# Designing an antibody Fv against a Plasmodium BolA-like protein

Our target was the BolA-like protein from Plasmodium: MSVQKVIEEKLSSALKPTFLELVDKSCGCGTAFDAVIVSSDFDSKRLLDRHRMVNDVIKNELPNIHAFSMKCHTPTEFDKLKGSQP

We started from this Fv, numbered sequentially along each chain: VH: EVQLVESGGGLVQPGRSLRLSCTASGFTFEDYEMSWVRQAPGKGLEWVAEIFISGDEVHTEYAESVKGRFTISRDDSKSIVYLQMNSLRTEDTALYYCTRVEFVESENGIIASTKMDVWGKGTTVTVSS VL: DIQMTQSPSSVSASVGDRVTITCRASQSIDNYLNWYQQKPGKAPKLLIYAASSLESGVPSRFSGSGSGTDFTLTISSLQPEDFASYFCQQDGEGGKTFGGGTKVEME

Modelled complex:
Amino acid sequence: MSVQKVIEEKLSSALKPTFLELVDKSCGCGTAFDAVIVSSDFDSKRLLDRHRMVNDVIKNELPNIHAFSMKCHTPTEFDKLKGSQP
Amino acid sequence: EVQLVESGGGLVQPGRSLRLSCTASGFTFEDYEMSWVRQAPGKGLEWVAEIFISGDEVHTEYAESVKGRFTISRDDSKSIVYLQMNSLRTEDTALYYCTRVEFVESENGIIASTKMDVWGKGTTVTVSS
Amino acid sequence: DIQMTQSPSSVSASVGDRVTITCRASQSIDNYLNWYQQKPGKAPKLLIYAASSLESGVPSRFSGSGSGTDFTLTISSLQPEDFASYFCQQDGEGGKTFGGGTKVEME
Repeated sequence: MSVQKVIEEKLSSALKPTFLELVDKSCGCGTAFDAVIVSSDFDSKRLLDRHRMVNDVIKNELPNIHAFSMKCHTPTEFDKLKGSQP
Repeated sequence: EVQLVESGGGLVQPGRSLRLSCTASGFTFEDYEMSWVRQAPGKGLEWVAEIFISGDEVHTEYAESVKGRFTISRDDSKSIVYLQMNSLRTEDTALYYCTRVEFVESENGIIASTKMDVWGKGTTVTVSS
Repeated sequence: DIQMTQSPSSVSASVGDRVTITCRASQSIDNYLNWYQQKPGKAPKLLIYAASSLESGVPSRFSGSGSGTDFTLTISSLQPEDFASYFCQQDGEGGKTFGGGTKVEME
């Protein structure tokens, strides 16, 4: 199972996201990713704490990843963002 | 040159309001979290509030001592951070610093911590009858 | 909120002395701790972030150690410009909290 699939399964299981997008930026090598994660588990969490929650979920995969960036939204925040993006 | 310049401090009576401003220059303002830290005369440092805007999402946090009375905001087009202080009390008397907060990246680019790497000179707020 | 207990509140020392300042968090904050220096009439200056990482331009006589609840700032050989106040700051859950400060004074 690819690193990307493992990460997606772990995030889906731990955070129950209403939206999850993981893009391999390393030309399919599984060493660089951009993530958008939408979960109600981020409610009332400051931005840094949301990043720490994600890092903890995928801590075993992170040592083999050269670059990992993420955006962490609540469903309400994400709905507002979609409404402002033409 | 990276600079933060606070303004709007002064002498006010308890129960009144005051608005602080912090003008930032020399960096890409929208990429940074901004915060306010205060220091009462002869006392230590107390974090007050922080704000970061990611896209259209506004993320704010407040110290319990000011929650419900203070509001932090920012205008990224002008590179200004504001602190609206309502229902002021004598214990709010302090020098108020504006700070830039940098997200600390580990070797693989993940973010797990922050640091306040740039501070202004502060603006003095005195709440007294 | 996470409470930070910083000690000592002050220390008298001479140039060349080794100075050790400690902070204790009320709960584990991993390595999410920063150290700042403040000279009279000046804004604080960042020294150490992530418990042990030295900020650019900070002399190597400053070092930080610890994780979890117990953290230490050490000045290996005190210099005249190091007489100042020092503050730890946690960056764990629940916002940011500073310790009460340690004033390092010339004896």

Nothing here was measured; every structure and every effect on binding was a computational prediction.

## The heavy-chain CDR-H3 beside target L48

We began with heavy-chain T114L, in CDR-H3, and binding-wise the variant was predicted to be impaired. Threonine had rested against target L48, whereas with leucine the complex could not be modelled reliably. Leucine might seem a natural partner for another leucine, but perhaps this spot needed some polarity.

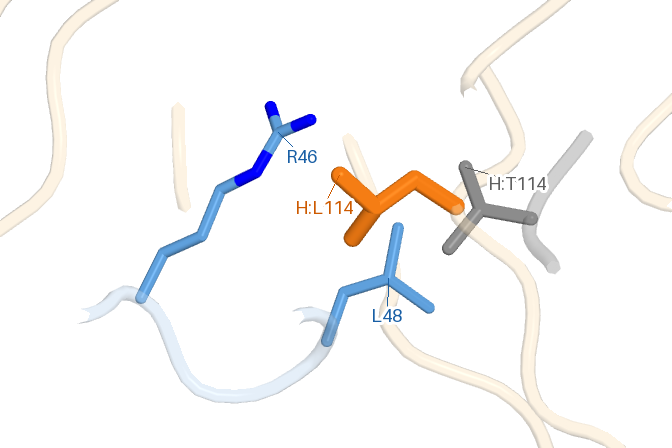
Heavy-chain T114L near target R46 and L48, with the old side chain gray, the new one orange and target residues blue. Only one of the repeated predictions is pictured each time, with dashes for its possible hydrogen bonds; the text counts only contacts that most of the models share.

Round two tried heavy-chain T114E, and for this variant the interface was predicted to bind better. Glutamate lay against target L48 just as threonine had, so the contacts alone did not explain the gain. A plausible reading was that a negative charge suited the neighborhood of target R46. The mutation was carried forward into the parent sequence, our best design so far.

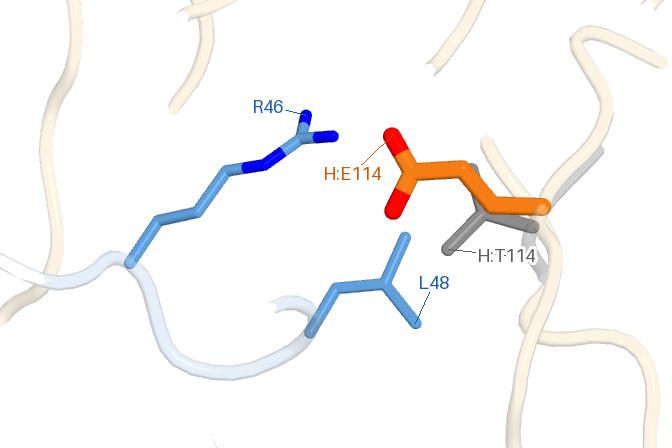
Heavy-chain T114E, with target R46 and L48.

Applied to that parent sequence, heavy-chain E114K strongly disfavored predicted binding. Where glutamate had leaned on target L48, lysine gave no dependable pose. Taken together, the variants suggested that charge mattered here: next to the target's arginine, the acid did best, the uncharged residues less well, and the base poorly. Glutamate stayed.

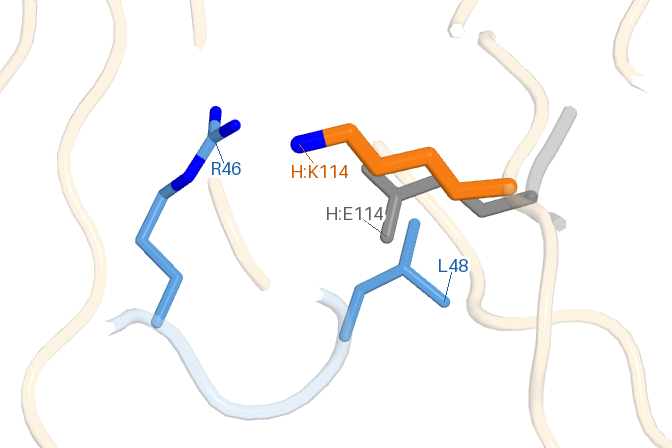
Heavy-chain E114K, with target R46 and L48.

## Across CDR-L3 and CDR-H3

Light-chain G95V, in CDR-L3, produced predicted binding equivalent to that of the parent sequence. Glycine had only grazed target R46, and valine found no lasting partner. The added hydrophobic side chain apparently had nothing to bury itself against, and it was not kept.

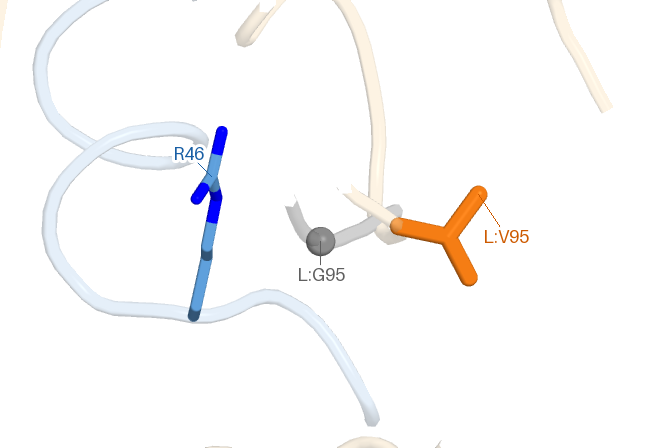
Light-chain G95V, with target R46.

Back in CDR-H3, the heavy-chain I110N form was predicted to perform on a par with the parent sequence. Isoleucine had nestled against target L62 and F68; asparagine instead hydrogen-bonded to the backbone of target H66 and F68.

The binder also shifted. Heavy-chain F52 moved from target L47 to S44 and R46, heavy-chain S54 gained a hydrogen bond to the target S44 backbone, and heavy-chain E57 left the like-charged target E77. The gains may simply have offset the lost hydrophobic packing. Isoleucine remained.

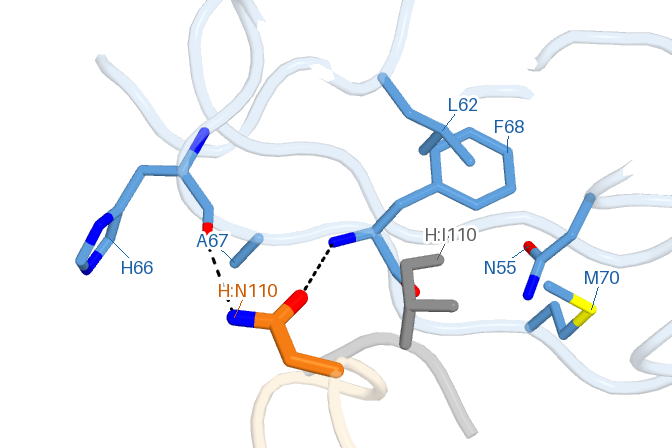
Heavy-chain I110N, with target N55, L62, H66, A67, F68 and M70.

In round six, the predicted effect of light-chain E93Y was severely detrimental. This CDR-L3 glutamate had formed a salt bridge with target K45, which an uncharged tyrosine could not reproduce. That loss may have contributed, but no trustworthy pose emerged to show what the ring did. The mutation was dropped.

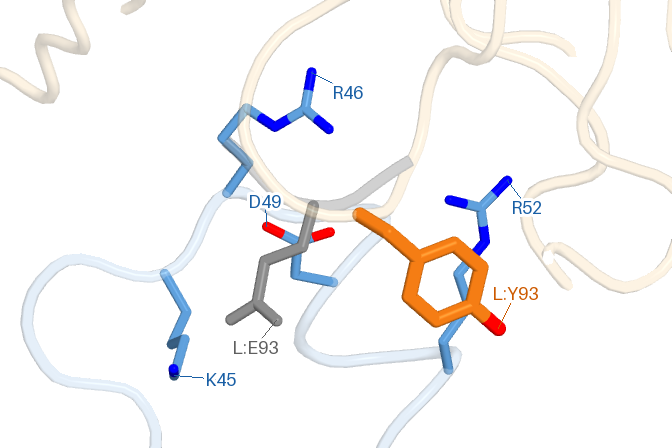
Light-chain E93Y, with target K45, R46, D49 and R52.

Next came heavy-chain F103P, in CDR-H3, and its computed binding was impaired. Phenylalanine had covered target L48, while proline made no stable contact. Elsewhere, heavy-chain I111 picked up target L48, heavy-chain F52 reached target R46, and heavy-chain E57 stopped packing against target E77. The new contacts apparently could not replace the ring, and proline may also have constrained the loop. Phenylalanine was retained.

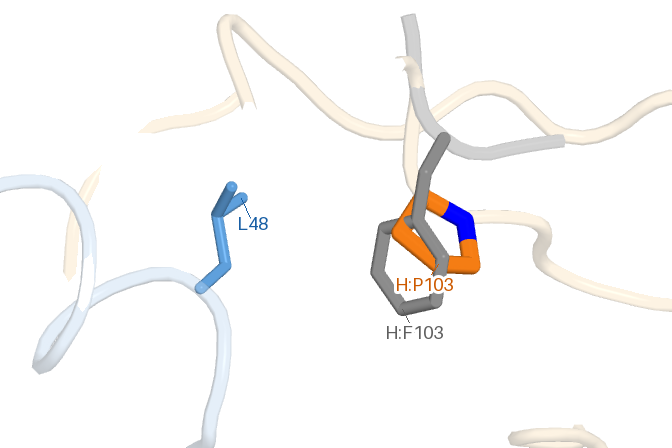
Heavy-chain F103P, with target L48.

## CDR-H2 and CDR-L3, flanking the heavy-chain CDR-H3

For heavy-chain S54V, in CDR-H2, the modelled interface bound worse. Serine had just brushed target L47, whereas valine pressed against target E77. Giving up a hydroxyl and placing a nonpolar group beside a carboxylate, which prefers water or polar partners, was a likely cost. The parent sequence kept its serine.

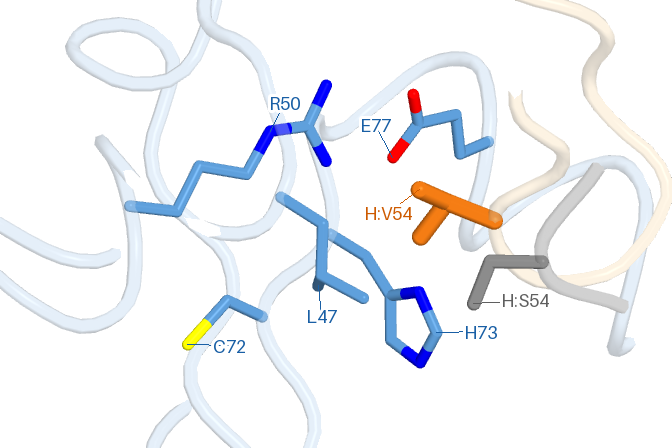
Heavy-chain S54V, with the old binder laid onto the new pose beside target L47, R50, C72, H73 and E77.

Light-chain E93R, compared with the parent sequence, produced looser predicted binding. The salt bridge to target K45 disappeared, and arginine settled on nothing in its place. Both replacements at this position had removed the acid, suggesting that it was useful in this pose, although the contacts did not explain why tyrosine cost more than a charge reversal. Glutamate stayed here too.

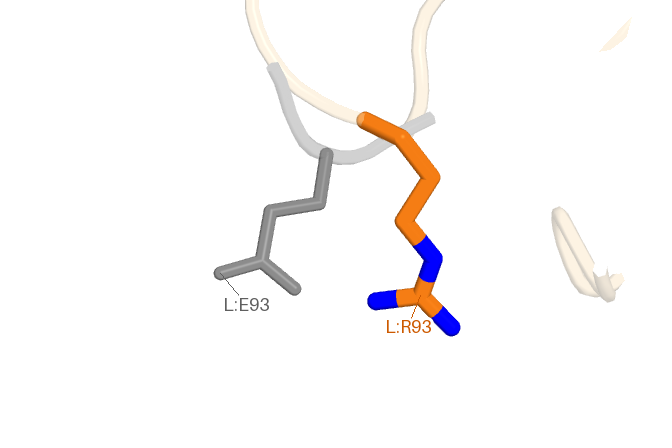
Light-chain E93R, with the old binder laid onto the new pose and no target residue close enough to be drawn.

## CDR-H3 along the target helix

In round ten, the heavy-chain I111N form was predicted to perform far better than the parent sequence. Isoleucine had used its backbone to hydrogen-bond with target N55, while asparagine only skimmed target H51. The wider change was a shift in pose. Heavy-chain F52 exchanged target L47 for K45 and R46, heavy-chain S54 bonded to the target S44 backbone, and heavy-chain E57 moved away from target E77.

Reseating CDR-H2 and separating those acids could have helped. But recall that round five had brought a similar rearrangement with no net gain, so this was at most part of the explanation. I111N joined T114E in the parent sequence.

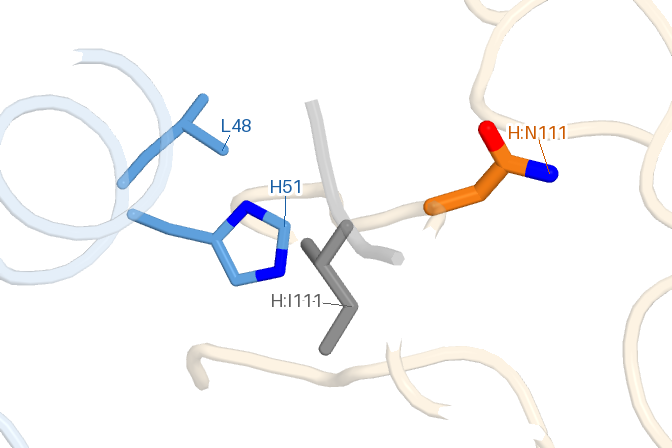
Heavy-chain I111N, with target L48 and H51.

## CDR-H2 between target S44 and K80

Applied to the updated parent sequence, heavy-chain D56Y was computed to be binding-neutral. Aspartate's salt bridge with target K80 gave way to tyrosine packing against target E77 and K80. Heavy-chain S54 gained a hydrogen bond to the target K45 backbone, while heavy-chain F52 lost touch with that lysine and heavy-chain E105 lost its contacts with target H51 and S69. It looked like an even trade, and it was not adopted.

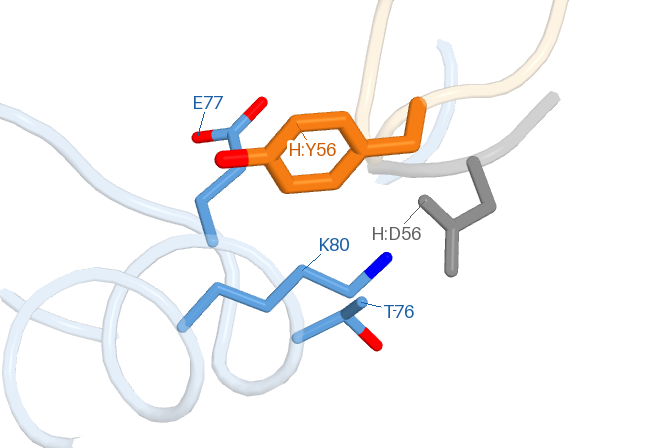
Heavy-chain D56Y, with target T76, E77 and K80.

Next door, heavy-chain E57S produced equivalent predicted binding. By now the glutamate made only a glancing contact with target S44, and serine made none that persisted. Since the side chain had already left target E77, there was presumably little repulsion left to relieve. The parent sequence stood.

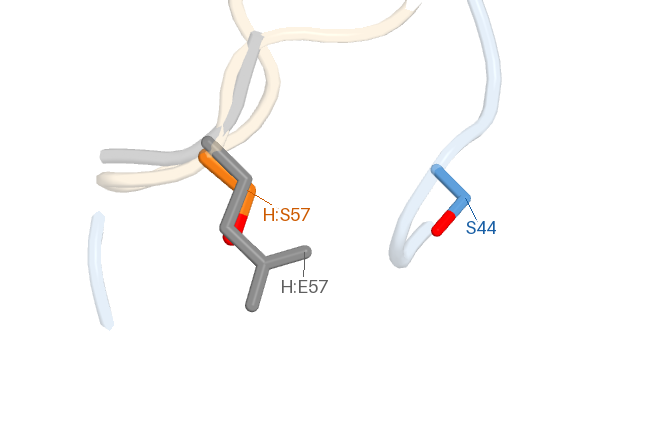
Heavy-chain E57S, with target S44.

Against the target, the heavy-chain D56L form was expected to perform on a par with the parent sequence. Leucine gave up the salt bridge and lay against target T76 and K80. Again heavy-chain S54 bonded to the target K45 backbone as heavy-chain F52 released that residue, and heavy-chain E105 lost its hydrogen bonds to target S69 and the M70 backbone. Packing seemed able to stand in for charge pairing here, though without advantage, so aspartate remained.

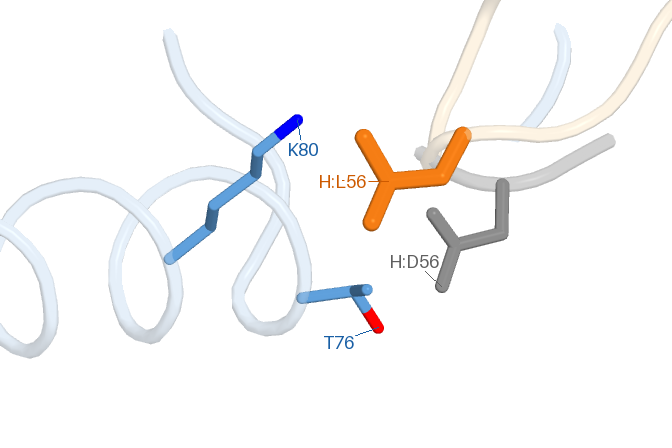
Heavy-chain D56L, with target T76 and K80.

The predicted effect of heavy-chain F52Y on binding was neutral. Phenylalanine had stretched across target S44, K45 and R46. Tyrosine kept the R46 packing and hydrogen-bonded to the S44 backbone, so its hydroxyl perhaps made up for the packing it gave away. The mutation was not carried forward.

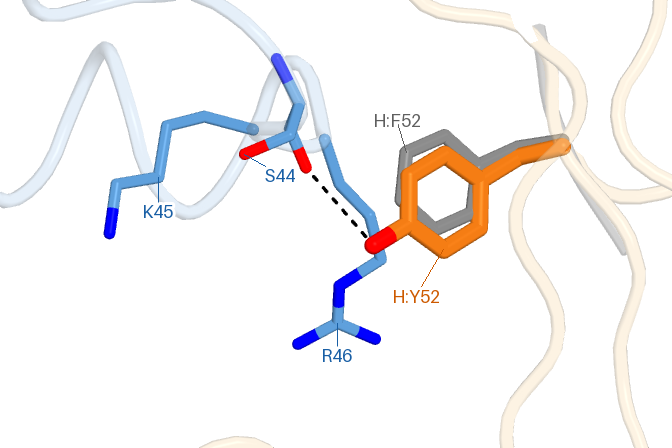
Heavy-chain F52Y, with target S44, K45 and R46.

Binding-wise, the heavy-chain S54T variant was predicted to be unchanged. Like serine, threonine sat against target S44 and bonded to its backbone, but it lacked serine's hydrogen bond to target R50. Heavy-chain F52 also lost target K45, and heavy-chain E105 its bond to the target M70 backbone. Set beside valine, threonine suggested that the hydroxyl mattered, although valine had been tried before the pose shifted. Serine was kept.

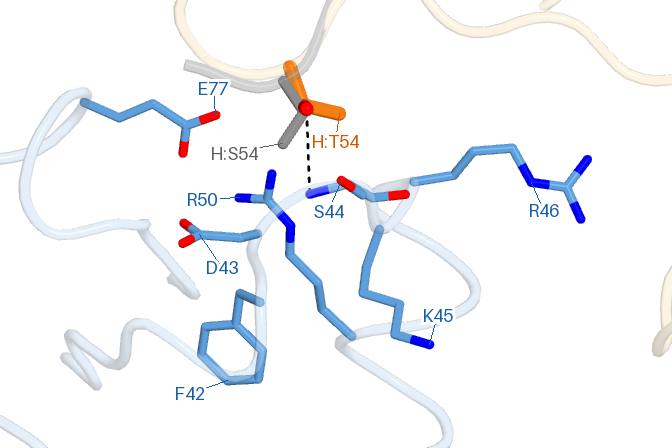
Heavy-chain S54T, with target F42 through R46, R50 and E77.

For heavy-chain F52Q, the interface was predicted to bind far worse. Glutamine still met target R46 but no longer covered S44 or K45. Its neighbors suffered too: heavy-chain S54 lost both its packing and its hydrogen bond at target S44, and the heavy-chain G55 backbone lost its bond to target E77. Since tyrosine had been tolerated, an aromatic ring probably helped seat this stretch of CDR-H2. Phenylalanine stayed.

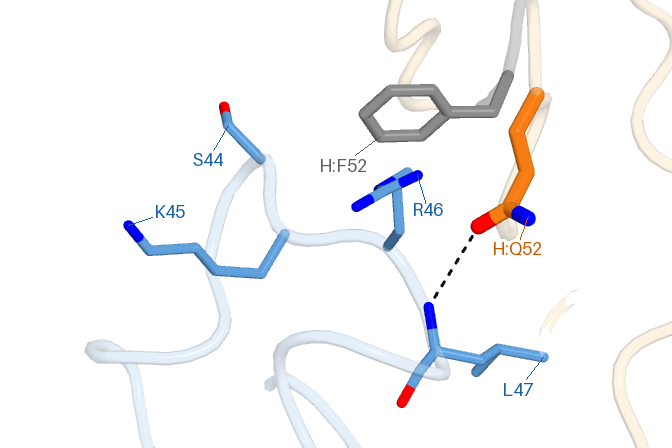
Heavy-chain F52Q, with target S44, K45, R46 and L47.

## CDR-L3 beside target R46

Applied to the parent sequence, light-chain K96R was binding-neutral in the prediction. Lysine had placed a positive charge close to target R46, and arginine did the same. Any repulsion presumably survived the swap, and the mutation was left out.

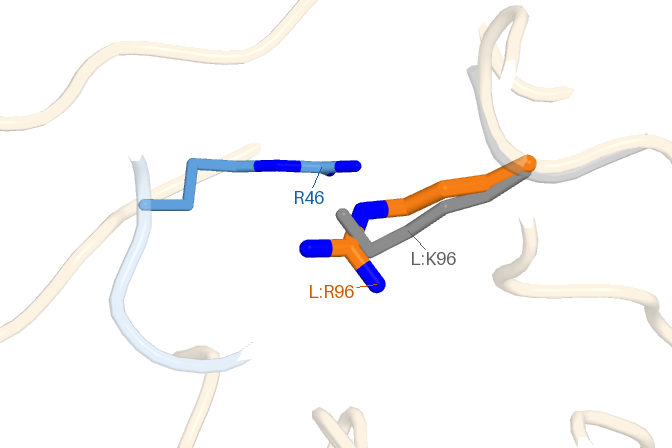
Light-chain K96R, with target R46.

## The interface as a whole

The best design overall carried heavy-chain I111N and T114E. It was predicted to bind far better than the starting Fv, with moderate confidence in the modelled interface.

This was its sequence: VH: EVQLVESGGGLVQPGRSLRLSCTASGFTFEDYEMSWVRQAPGKGLEWVAEIFISGDEVHTEYAESVKGRFTISRDDSKSIVYLQMNSLRTEDTALYYCTRVEFVESENGINASEKMDVWGKGTTVTVSS VL: DIQMTQSPSSVSASVGDRVTITCRASQSIDNYLNWYQQKPGKAPKLLIYAASSLESGVPSRFSGSGSGTDFTLTISSLQPEDFASYFCQQDGEGGKTFGGGTKVEME

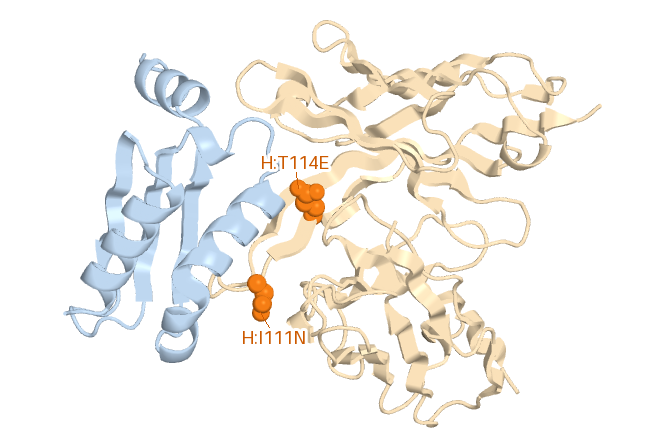
The whole final complex, with the target pale blue, the binder pale orange and the side chains changed by heavy-chain I111N and T114E as orange spheres.

So what did this target want from a binder? Around target R46 and L48, the predictions favored negative charge combined with nonpolar packing. In the final model, heavy-chain E114 and E50 formed salt bridges with target R46, and E114 also lay against L48 and bonded to its backbone. Heavy-chain F103 covered target L47, L48 and H51, while light-chain Y32, never varied, met target L48 and R52. At heavy-chain 111, asparagine was favored over isoleucine, possibly through its effect on the pose.

Along the target's S44 to R46 loop, the predictions favored an aromatic ring at heavy-chain 52 and a small hydroxyl-bearing residue at heavy-chain 54. They also favored glutamate at light-chain 93, though that was tested only in the earlier pose, and its salt bridge was not among the final contacts. Heavy-chain 56, 57 and 110 and light-chain 95 and 96 tolerated the mutations tried, without benefit.

The predictions argued against leucine at heavy-chain 114, proline at heavy-chain 103, valine at heavy-chain 54 and arginine at light-chain 93. They argued most strongly against lysine at heavy-chain 114, tyrosine at light-chain 93, and trading the ring at heavy-chain 52 for glutamine.